# An antibody Fv against a copper amine oxidase-like N-terminal domain

The starting design is an antibody Fv whose heavy chain (HC) and light chain (LC) rest on a largely acidic, loop-rich face of its target, a copper amine oxidase-like N-terminal domain-containing protein from Streptosporangiaceae. All structures here are predictions, and every binding outcome is computed from them rather than measured.

Target: MASGVYLPTMEDILDATGLALAWDAEDHQAALYNATRASAANYNGDTAYSSTNEIVGTGYDAGGELLATTAFTRPGSGLMKFSSAAVQWEGSTLSGVAHIDVYAAAVAGDPLMFGVTISPVNTSDGTLLVTPHSNGLVTFDLTP

Starting design: VH: EVQLVESGGGLVQPKGSLKLSCAASGFTFSHSNMNWVRQAPGKGLEWVARIELEDRGGVTYYADSVKDRFTISRDDSQSMLYLQMNNLKTEDTAMYYCVRNTFQYWGQGTSVTVSS VL: DIQMTQSPASLSASVGETVTITCRASGNIINKLAWFQQKQGKSPQLLVYNANNLLDGVPSRFSGSGSGTQYSLKINSLQPEDFGSYYCQHKYDLPYTFGGGTKLEIK

The two are predicted to dock like this:
């Protein structure tokens, strides 16, 4: 099971084909998926949000939740860090949550930003809480 | 940039019918649940209807005040949301807004007046 | 259905004051509450979602708080551009009902 940054989106941001995506925008959403998505995620090839294998359950809407308090900062020499507030699904009954995609929901094409694979989690009229690490959700290390 | 543009409002007599449209752009329309919200002149906001993704069965929901008279629908190939309004009443007079799932993006609204 | 009781219905305040608008839900909505601002003649704009998450571009003088059935929007250091109507909305279950609104007038 693997986590990663989706390279097609990074390529389009960085090259002349032009994708205007601000990582620190608060329009991005986190969507939840089952283990089939966790195994199938292709960080070299997947381009866009998809509802395929997305979680269905009480307390969860397709497309997931907005990210809040997003930040894209320079925490140290040669490092870039993406972070957000914790994301949660309160009052939820969810089965087999194993993967999270973060995507730019307000950009044409709903480009995928990164994915996180986790050990499967269930909730039963409870809260699914996704807490970013103190080092953020994604760190880019550009040190020589 | 996300845009929602409503159209089809106008003046209609009681018991008449009207179909509202909402053209969506700047996002993948087929990946979003959609809502209609209305606001009577000088009054507050009232949620009217919701339609879910076709991949989730295209389920529709309605406020009690419009149930069995209004029908929400979508055409994902054209990125269009619709509201068919039948048997209109004077209390349906309002500005009607097309609203995306997270309620972050609203159209400018289209005005409906139901008057004798 | 969950009903939202919003208060006050109208409020007058001077520039620089701090005001608080409240919403009470008829049942526990577990922080699934949003706040909207609507200026005259315009569409509503989302300010806060999930009770306390401030949208990007919304001034930091706005803040949301609360839990359970009681929620508040606080506006510190009022500015002339803050006048208008404010609405709360729950998204706990359907129907997604709104509060009755608060008209904020600045003297």
């Amino acid at each position: 099971m693997a986590s990663g940054v989706y390279l097609p989106t990074m390529e389009d941001i960085l090259d002349a084909t032009g994708l205007a995506l601000a990582w620190d925008a608060e329009d991005h959403q986190a969507a939840l998926y089952n283990a089939t998505r966790a195994s199938a995620a292709n960080y070299n090839g997947d381009t866009a949000y998809s509802s395929t294998n997305e979680i269905v359950g009480t307390g969860y809407d397709a497309g997931g939740e907005l990210l809040a308090t997003t930040a894209f900062t320079r925490p140290g020499s040669g490092l870039m860090k993406f972070s957000s507030a914790a994301v949660q699904w309160e009052g939820s009954t969810l089965s087999g949550v194993a993967h999270i995609d973060v995507y730019a929901a307000a950009v044409a094409g709903d480009p995928l930003m990164f994915g996180v694979t986790i050990s499967p989690v269930n909730t039963s009229d409870g809260t699914l809480l996704v807490t970013p690490h103190s080092n953020g959700l994604v760190t880019f290390d550009l040190t020589p | 940039e996300v845009q929602l543009v409503e159209s089809g409002g106008g003046l209609v007599q009681p018991k008449g019918s009207l179909k509202l449209s909402c053209a969506a752009s700047g996002f993948t329309f087929s990946h979003s649940n959609m809502n209609w919200v209305r606001q009577a002149p000088g009054k507050g906001l009232e949620w009217v209807a919701r339609i879910e993704l076709e991949d989730r069965g295209g389920v529709t929901y309605y406020a009690d005040s419009v149930k069995d008279r209004f029908t929400i629908s979508r055409d994902d190939s054209q990125s269009m949301l619709y509201l068919q309004m039948n048997n209109l009443k004077t209390e349906d007079t309002a500005m009607y807004y097309c609203v995306r799932n997270t309620f972050q993006y609203w159209g400018q609204g289209t005005s409906v007046t139901v008057s004798s | 259905d969950i009903q939202m009781t919003q208060s006050p219905a109208s409020l007058s305040a001077s520039v620089g004051e701090t005001v608080t608008i409240t919403c009470r839900a008829s049942g526990n909505i577990i922080n699934k509450l949003a706040w909207f601002q609507q200026k005259q003649g315009k569409s509503p704009q989302l300010l806060v979602y999930n009770a306390n998450n401030l949208l990007d571009g919304v001034p930091s003088r706005f803040s949301g708080s609360g839990s359970g059935t009681q929620y508040s929007l606080k506006i510190n250091s009022l500015q002339p551009e803050d006048f208008g109507s404010y609405y709360c909305q729950h998204k706990y279950d359907l129907p997604y009902t709104f509060g009755g609104g608060t008209k904020l007038e600045i003297k």

Numbering is sequential along each chain; antibody residues are marked HC or LC, and unmarked residues belong to the target. The HC reaches Glu54, Asp61, Asp27 and the loop from Ala105 to Asp110, while the LC lies against Glu26, Glu65 to Ala68, and Glu90.

## The outer loops

The first mutant is HC R56W/LC D56Y. HC Arg56 forms a salt bridge with Glu54, hydrogen-bonds to the backbone there and lies against Val56 and Ala62; LC Asp56 sits beside the like-charged Glu26. Predicted affinity falls sharply, and the model cannot place the antibody reliably. Losing the arginine's interactions may be responsible, though either edit could contribute.

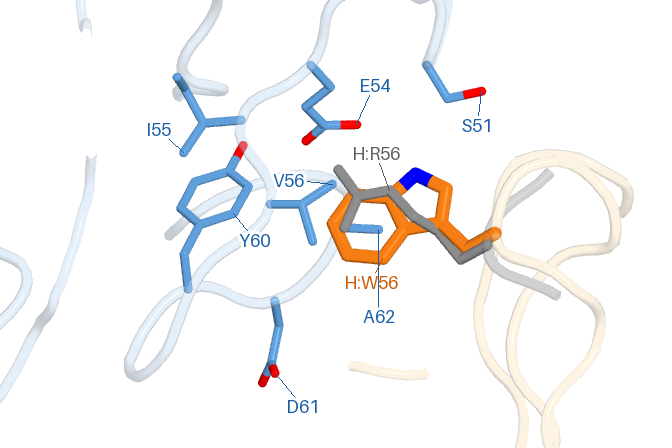
HC R56W near Glu54, Val56 and Ala62, with the old side chain gray, the new one orange and target residues blue. Only one of the repeated predictions is pictured each time, with dashes for its possible hydrogen bonds; the text counts only contacts that most of the models share.

HC H31N/LC D56N replaces a histidine that touches Tyr49 and Asp110, along with the same aspartate beside Glu26. Predicted binding is improved, and both edits are kept. HC Asn31 still contacts both partners, while LC Asn56 adds hydrogen bonds to Thr70 and the Asp24 backbone. The neutral amide plausibly relieves charge repulsion, but its effect is not isolated.

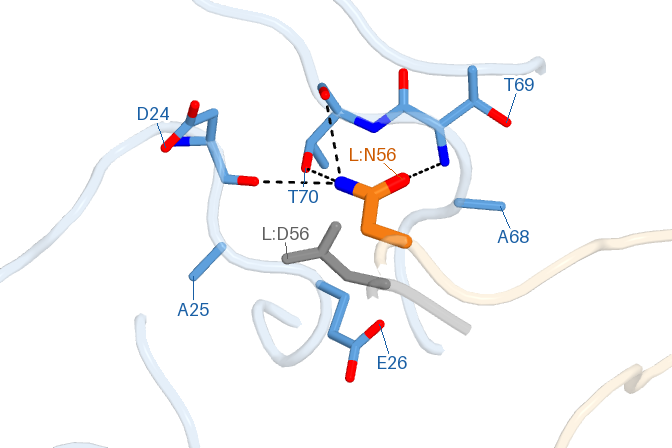
LC D56N beside Asp24, Glu26 and Thr70.

In HC F27M/T28N/R56Y/LC N56S, the edits affect HC Phe27, which grazes the Ala105 loop; HC Thr28, whose backbone bonds to Asp110; HC Arg56 at Glu54; and LC Asn56 at Thr70. The mutant is far less likely to bind, by the model. No dependable pose emerges, and the missing arginine is again one suspect among several.

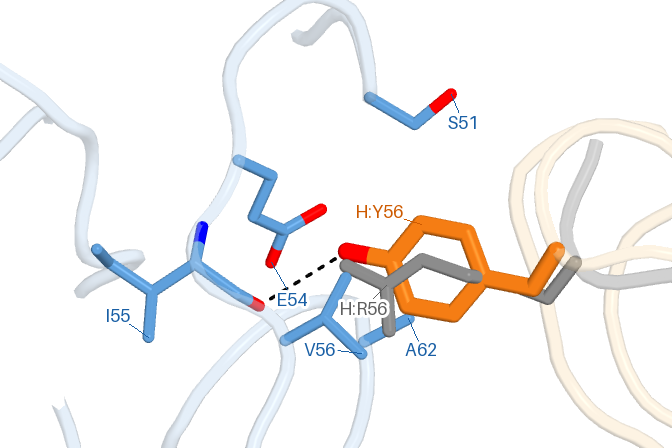
HC R56Y near Glu54, Ile55 and Val56.

## Around Asp61 and Asp27

HC R50Q alters an arginine that makes a salt bridge with Asp61. Predicted affinity decreases relative to the best design so far. The glutamine holds no lasting contact, suggesting that a neutral polar group cannot replace the charge.

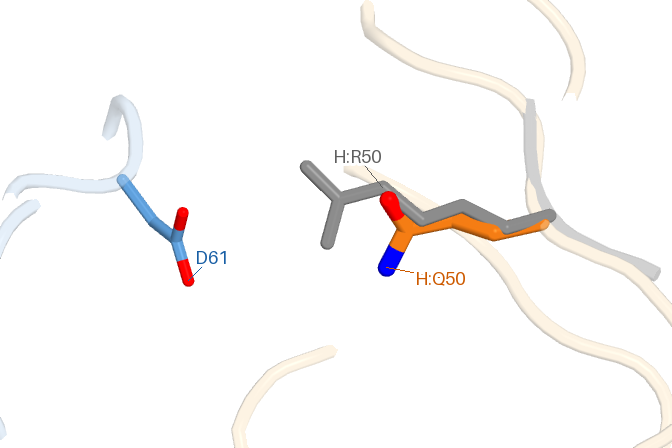
HC R50Q opposite Asp61.

HC R50Y puts an aromatic ring in place of that same partner of Asp61. Predicted binding is reduced. The tyrosine finds no stable contact, and HC Asp55 loses its hydrogen bond to Ser51, so bulk seems no substitute either.

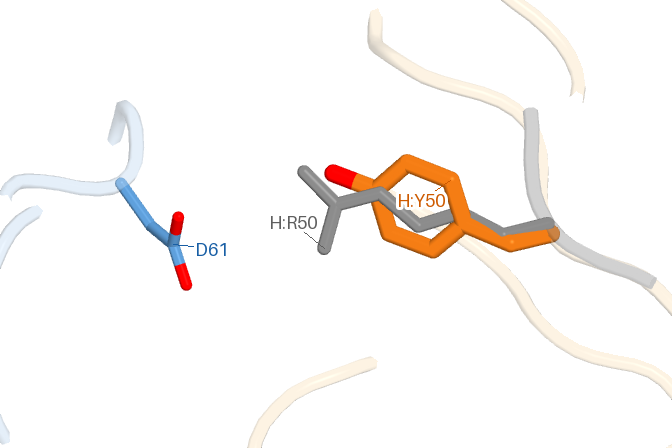
HC R50Y opposite Asp61.

HC Q104L changes a glutamine that, in the best design so far, only brushes Glu26, Asp27 and Leu66. Predicted affinity rises, and the edit is carried forward. The leucine packs against Asp27, and elsewhere HC Asn33 gains a hydrogen bond to Asp61, although HC Glu52 also approaches that like charge. Snug packing probably serves better than a loosely engaged amide.

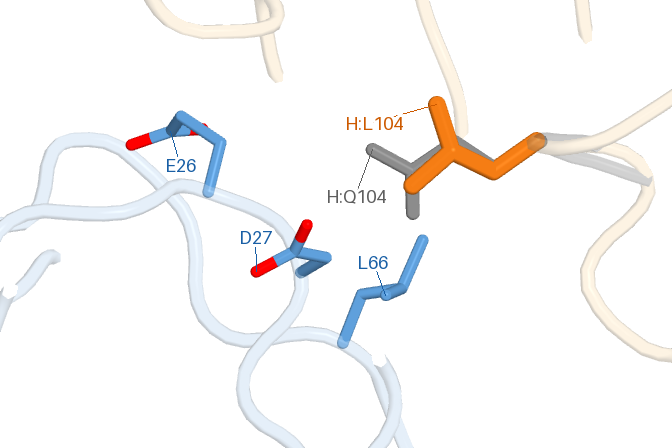
HC Q104L among Glu26, Asp27 and Leu66.

HC R50L/L104R/Y105D/LC I30R replaces the arginine at Asp61, the leucine on Asp27, a tyrosine that bonds to Asp27 and touches Ala106, and an isoleucine on Glu90. Predicted affinity falls steeply. HC Arg104 and LC Arg30 form salt bridges with Asp27 and Asp125, respectively, but HC Leu50 and HC Asp105 disengage. The new charge pairs apparently cannot offset the lost contacts.

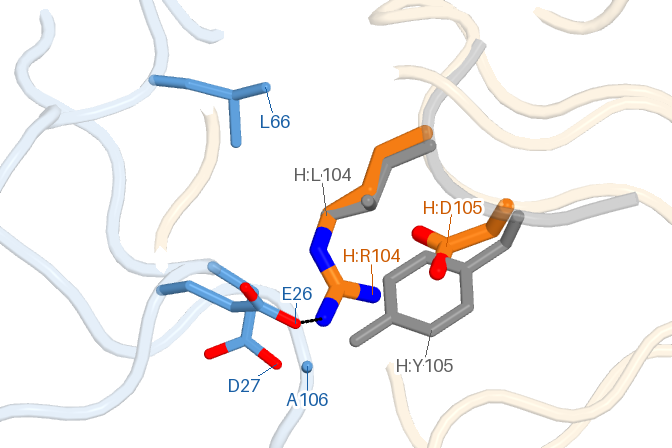
HC L104R/Y105D near Glu26, Asp27 and Ala106.

LC N50Q lengthens an amide side chain that hydrogen-bonds to Glu65. Predicted binding is essentially unchanged, and the asparagine stays. The glutamine bonds instead to Glu90 and the Gln88 backbone, which looks like an even trade.

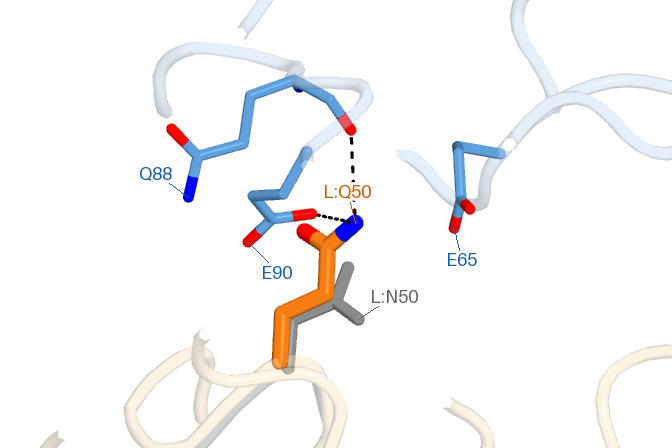
LC N50Q among Glu65, Gln88 and Glu90.

HC N33D edits an asparagine hydrogen-bonded to Asp61. The model finds this mutant less likely to bind. The aspartate makes no persistent contact, probably because a hydrogen-bond donor has become a negative charge facing another.

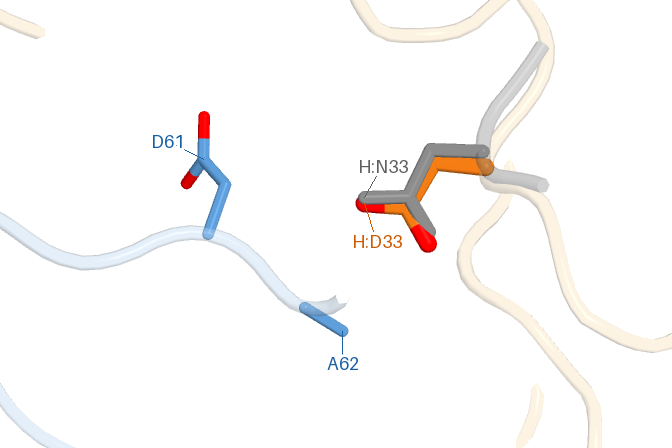
HC N33D near Asp61 and Ala62.

HC Y105K exchanges the tyrosine that bonds to Asp27 and lies against both Asp27 and Ala106. Predicted affinity decreases. The lysine settles on no partner, and HC Asn31 and HC Asn33 lose their bonds to Asp110 and Asp61. The ring and hydroxyl seem to provide a fit that positive charge alone does not.

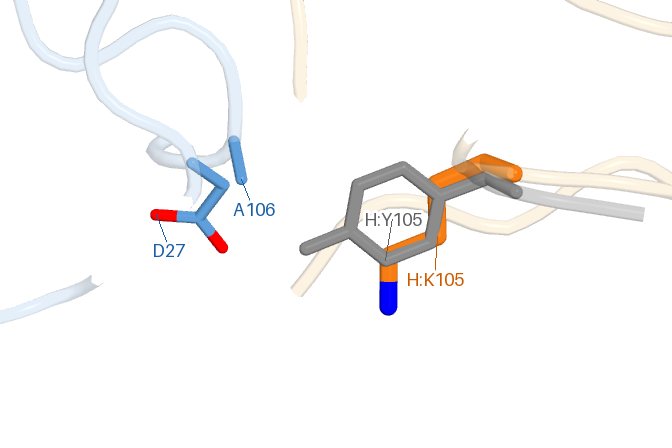
HC Y105K between Asp27 and Ala106.

HC N31H/N33Y/R56H/L104H changes the residues contacting Tyr49 and Asp110, Asp61, Glu54, and Asp27, in that order. Predicted binding is greatly reduced, with no trustworthy pose. The cause cannot be assigned, though this is the third mutant to lose both HC Arg56 and a defined placement.

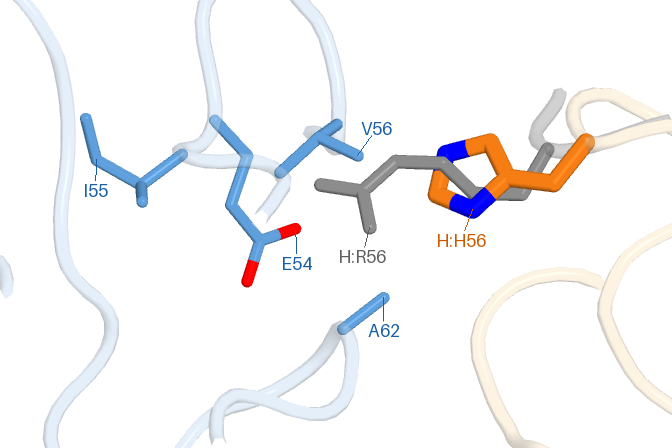
HC R56H near Glu54, Val56 and Ala62.

HC R50A trims the arginine paired with Asp61 to a methyl group. Predicted affinity falls. The alanine has no steady contact, and the bond from HC Asn33 to Asp61 also disappears. Since amide, aromatic and small replacements all fare worse, the long cationic side chain is probably what matters.

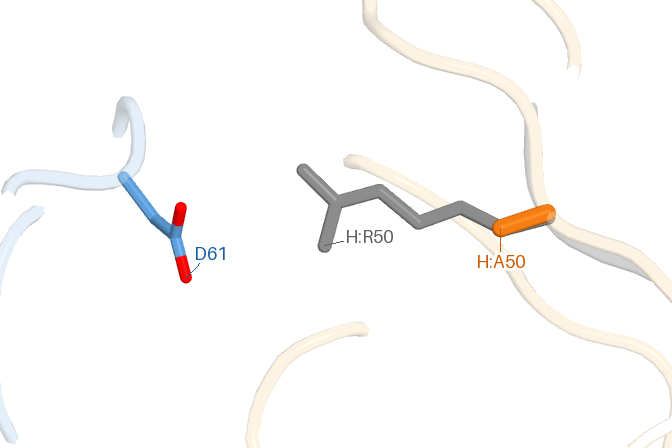
HC R50A opposite Asp61.

## The Ala105 loop and the Asp61 to Ala68 stretch

HC F27Y/R100Y alters the phenylalanine at the edge of the Ala105 loop and an arginine bonded to the Ala105 backbone. Predicted binding is reduced. HC Tyr27 packs against Ala106 and HC Thr28 gains contacts, but HC Tyr100 only skims Gln29 and Ala105. Losing the arginine's hydrogen bond or charge may outweigh the gains.

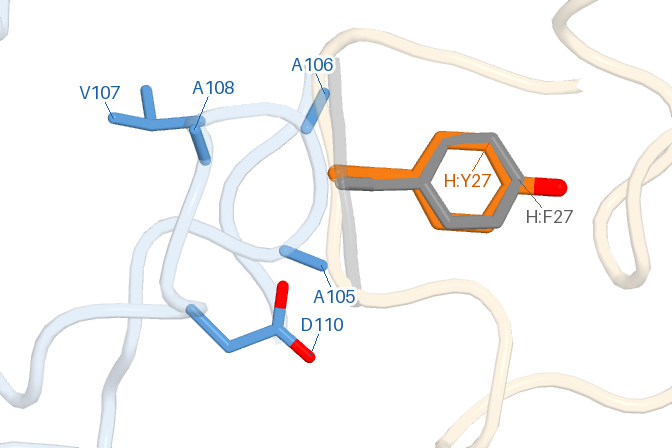
HC F27Y beside Ala105, Ala106 and Asp110.

HC F27W/T102Y/LC N31I/L55F enlarges the same phenylalanine, a threonine on Leu66 and a leucine on Glu26, and replaces an asparagine just reaching Glu90. Predicted affinity decreases. All four new side chains touch the target, with HC Tyr102 spanning Gln29 and Gly64 to Leu66, yet HC Asn33 and HC Leu104 lose their contacts. The added bulk may unsettle the fit, but the contacts give no clear explanation.

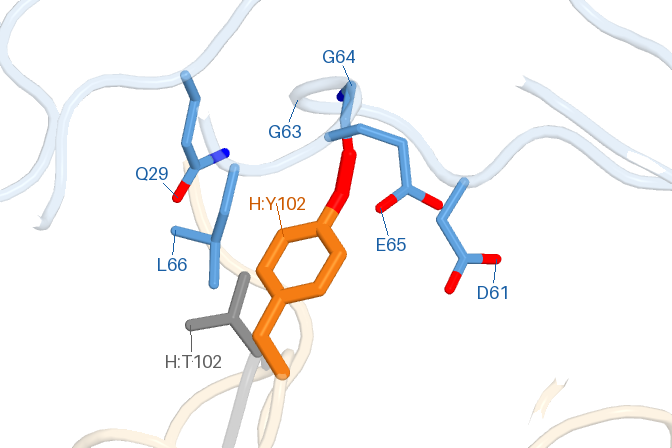
HC T102Y near Gln29, Gly64, Glu65 and Leu66.

HC N101R/LC K32H/Y49F/N53Y involves four contacts: HC Asn101 bonds to Asp61, LC Lys32 to the Glu90 backbone and LC Tyr49 to the backbone from Leu66 to Ala68, while LC Asn53 touches Ala68. Predicted affinity increases, making this the best design so far. HC Arg101 forms a salt bridge with Asp61 and bonds to Gln29 and the backbone from Ala62 to Gly64. LC Tyr53 covers Ala68, Ala85 and Gln88, bonding to Gln88 and the Ala86 backbone. LC His32 and LC Phe49 keep their packing but give up hydrogen bonds. The arginine and new tyrosine are plausible contributors, though neither is tested alone.

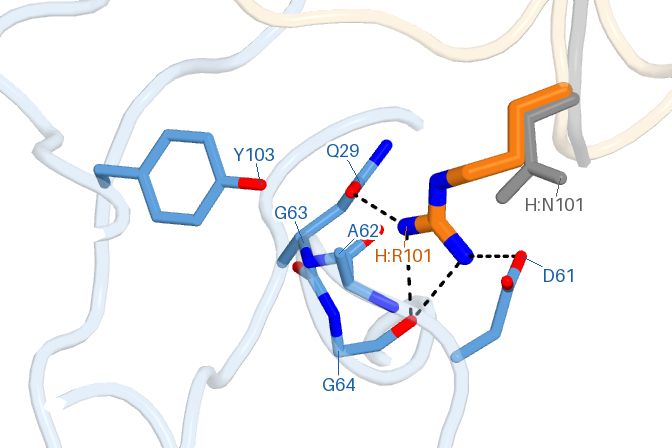
HC N101R among Gln29, Asp61, Ala62, Gly63 and Gly64.

HC R101D/LC F49L reverses the charge facing Asp61 and replaces the ring lying on Leu66 and Ala68. By the model, binding becomes much less likely. HC Asp101 loses the arginine's network and sits near the like-charged Asp61, while LC Leu49 reaches only Leu66. Repulsion and poorer packing may both contribute.

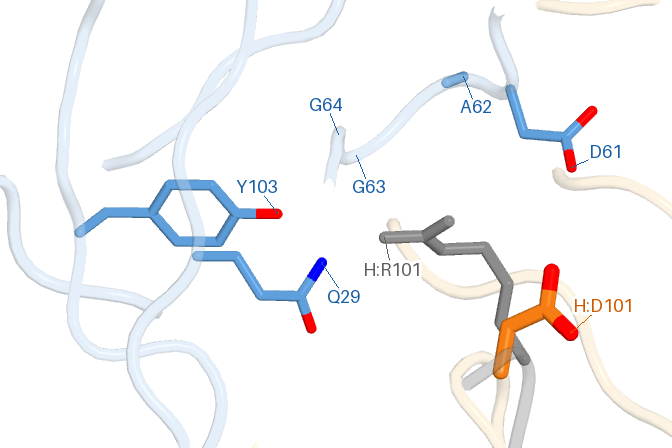
HC R101D near Gln29, Asp61 and Gly64.

## What the target asks of a binder

The best design overall carries HC H31N/N101R/Q104L/LC K32H/Y49F/N53Y/D56N. Its modelled interface is confident, and its predicted binding is greatly improved over the start.

Final design: VH: EVQLVESGGGLVQPKGSLKLSCAASGFTFSNSNMNWVRQAPGKGLEWVARIELEDRGGVTYYADSVKDRFTISRDDSQSMLYLQMNNLKTEDTAMYYCVRRTFLYWGQGTSVTVSS VL: DIQMTQSPASLSASVGETVTITCRASGNIINHLAWFQQKQGKSPQLLVFNANYLLNGVPSRFSGSGSGTQYSLKINSLQPEDFGSYYCQHKYDLPYTFGGGTKLEIK

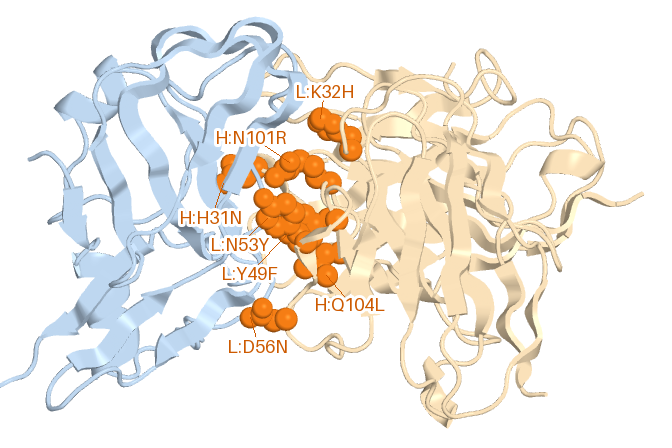
The final complex, with the target pale blue, the antibody pale orange and side chains that differ from the start as orange spheres.

The predictions favor positive charges and hydrogen-bond donors placed where they can reach the target's acidic loops. Asp61 is the focus, met by arginines at HC 50 and HC 101 and an asparagine at HC 33. Around Asp27, the model prefers leucine at HC 104 and tyrosine at HC 105. Single edits support the choices at HC 33, 50, 104 and 105.

Combined edits give less certain support to arginine at HC 101, HC 56 (facing Glu54) and HC 100 (at the Ala105 backbone). They also point to aromatic rings at LC 49 and LC 53 over the patch from Leu66 to Gln88's neighbor Ala85, and a neutral amide at LC 56 beside Glu26. LC 50 tolerates asparagine or glutamine.

The predictions argue against putting carboxylates next to Asp61 or Glu26, giving up the engaged arginines, or trading a well-fitted side chain for extra charge or bulk alone.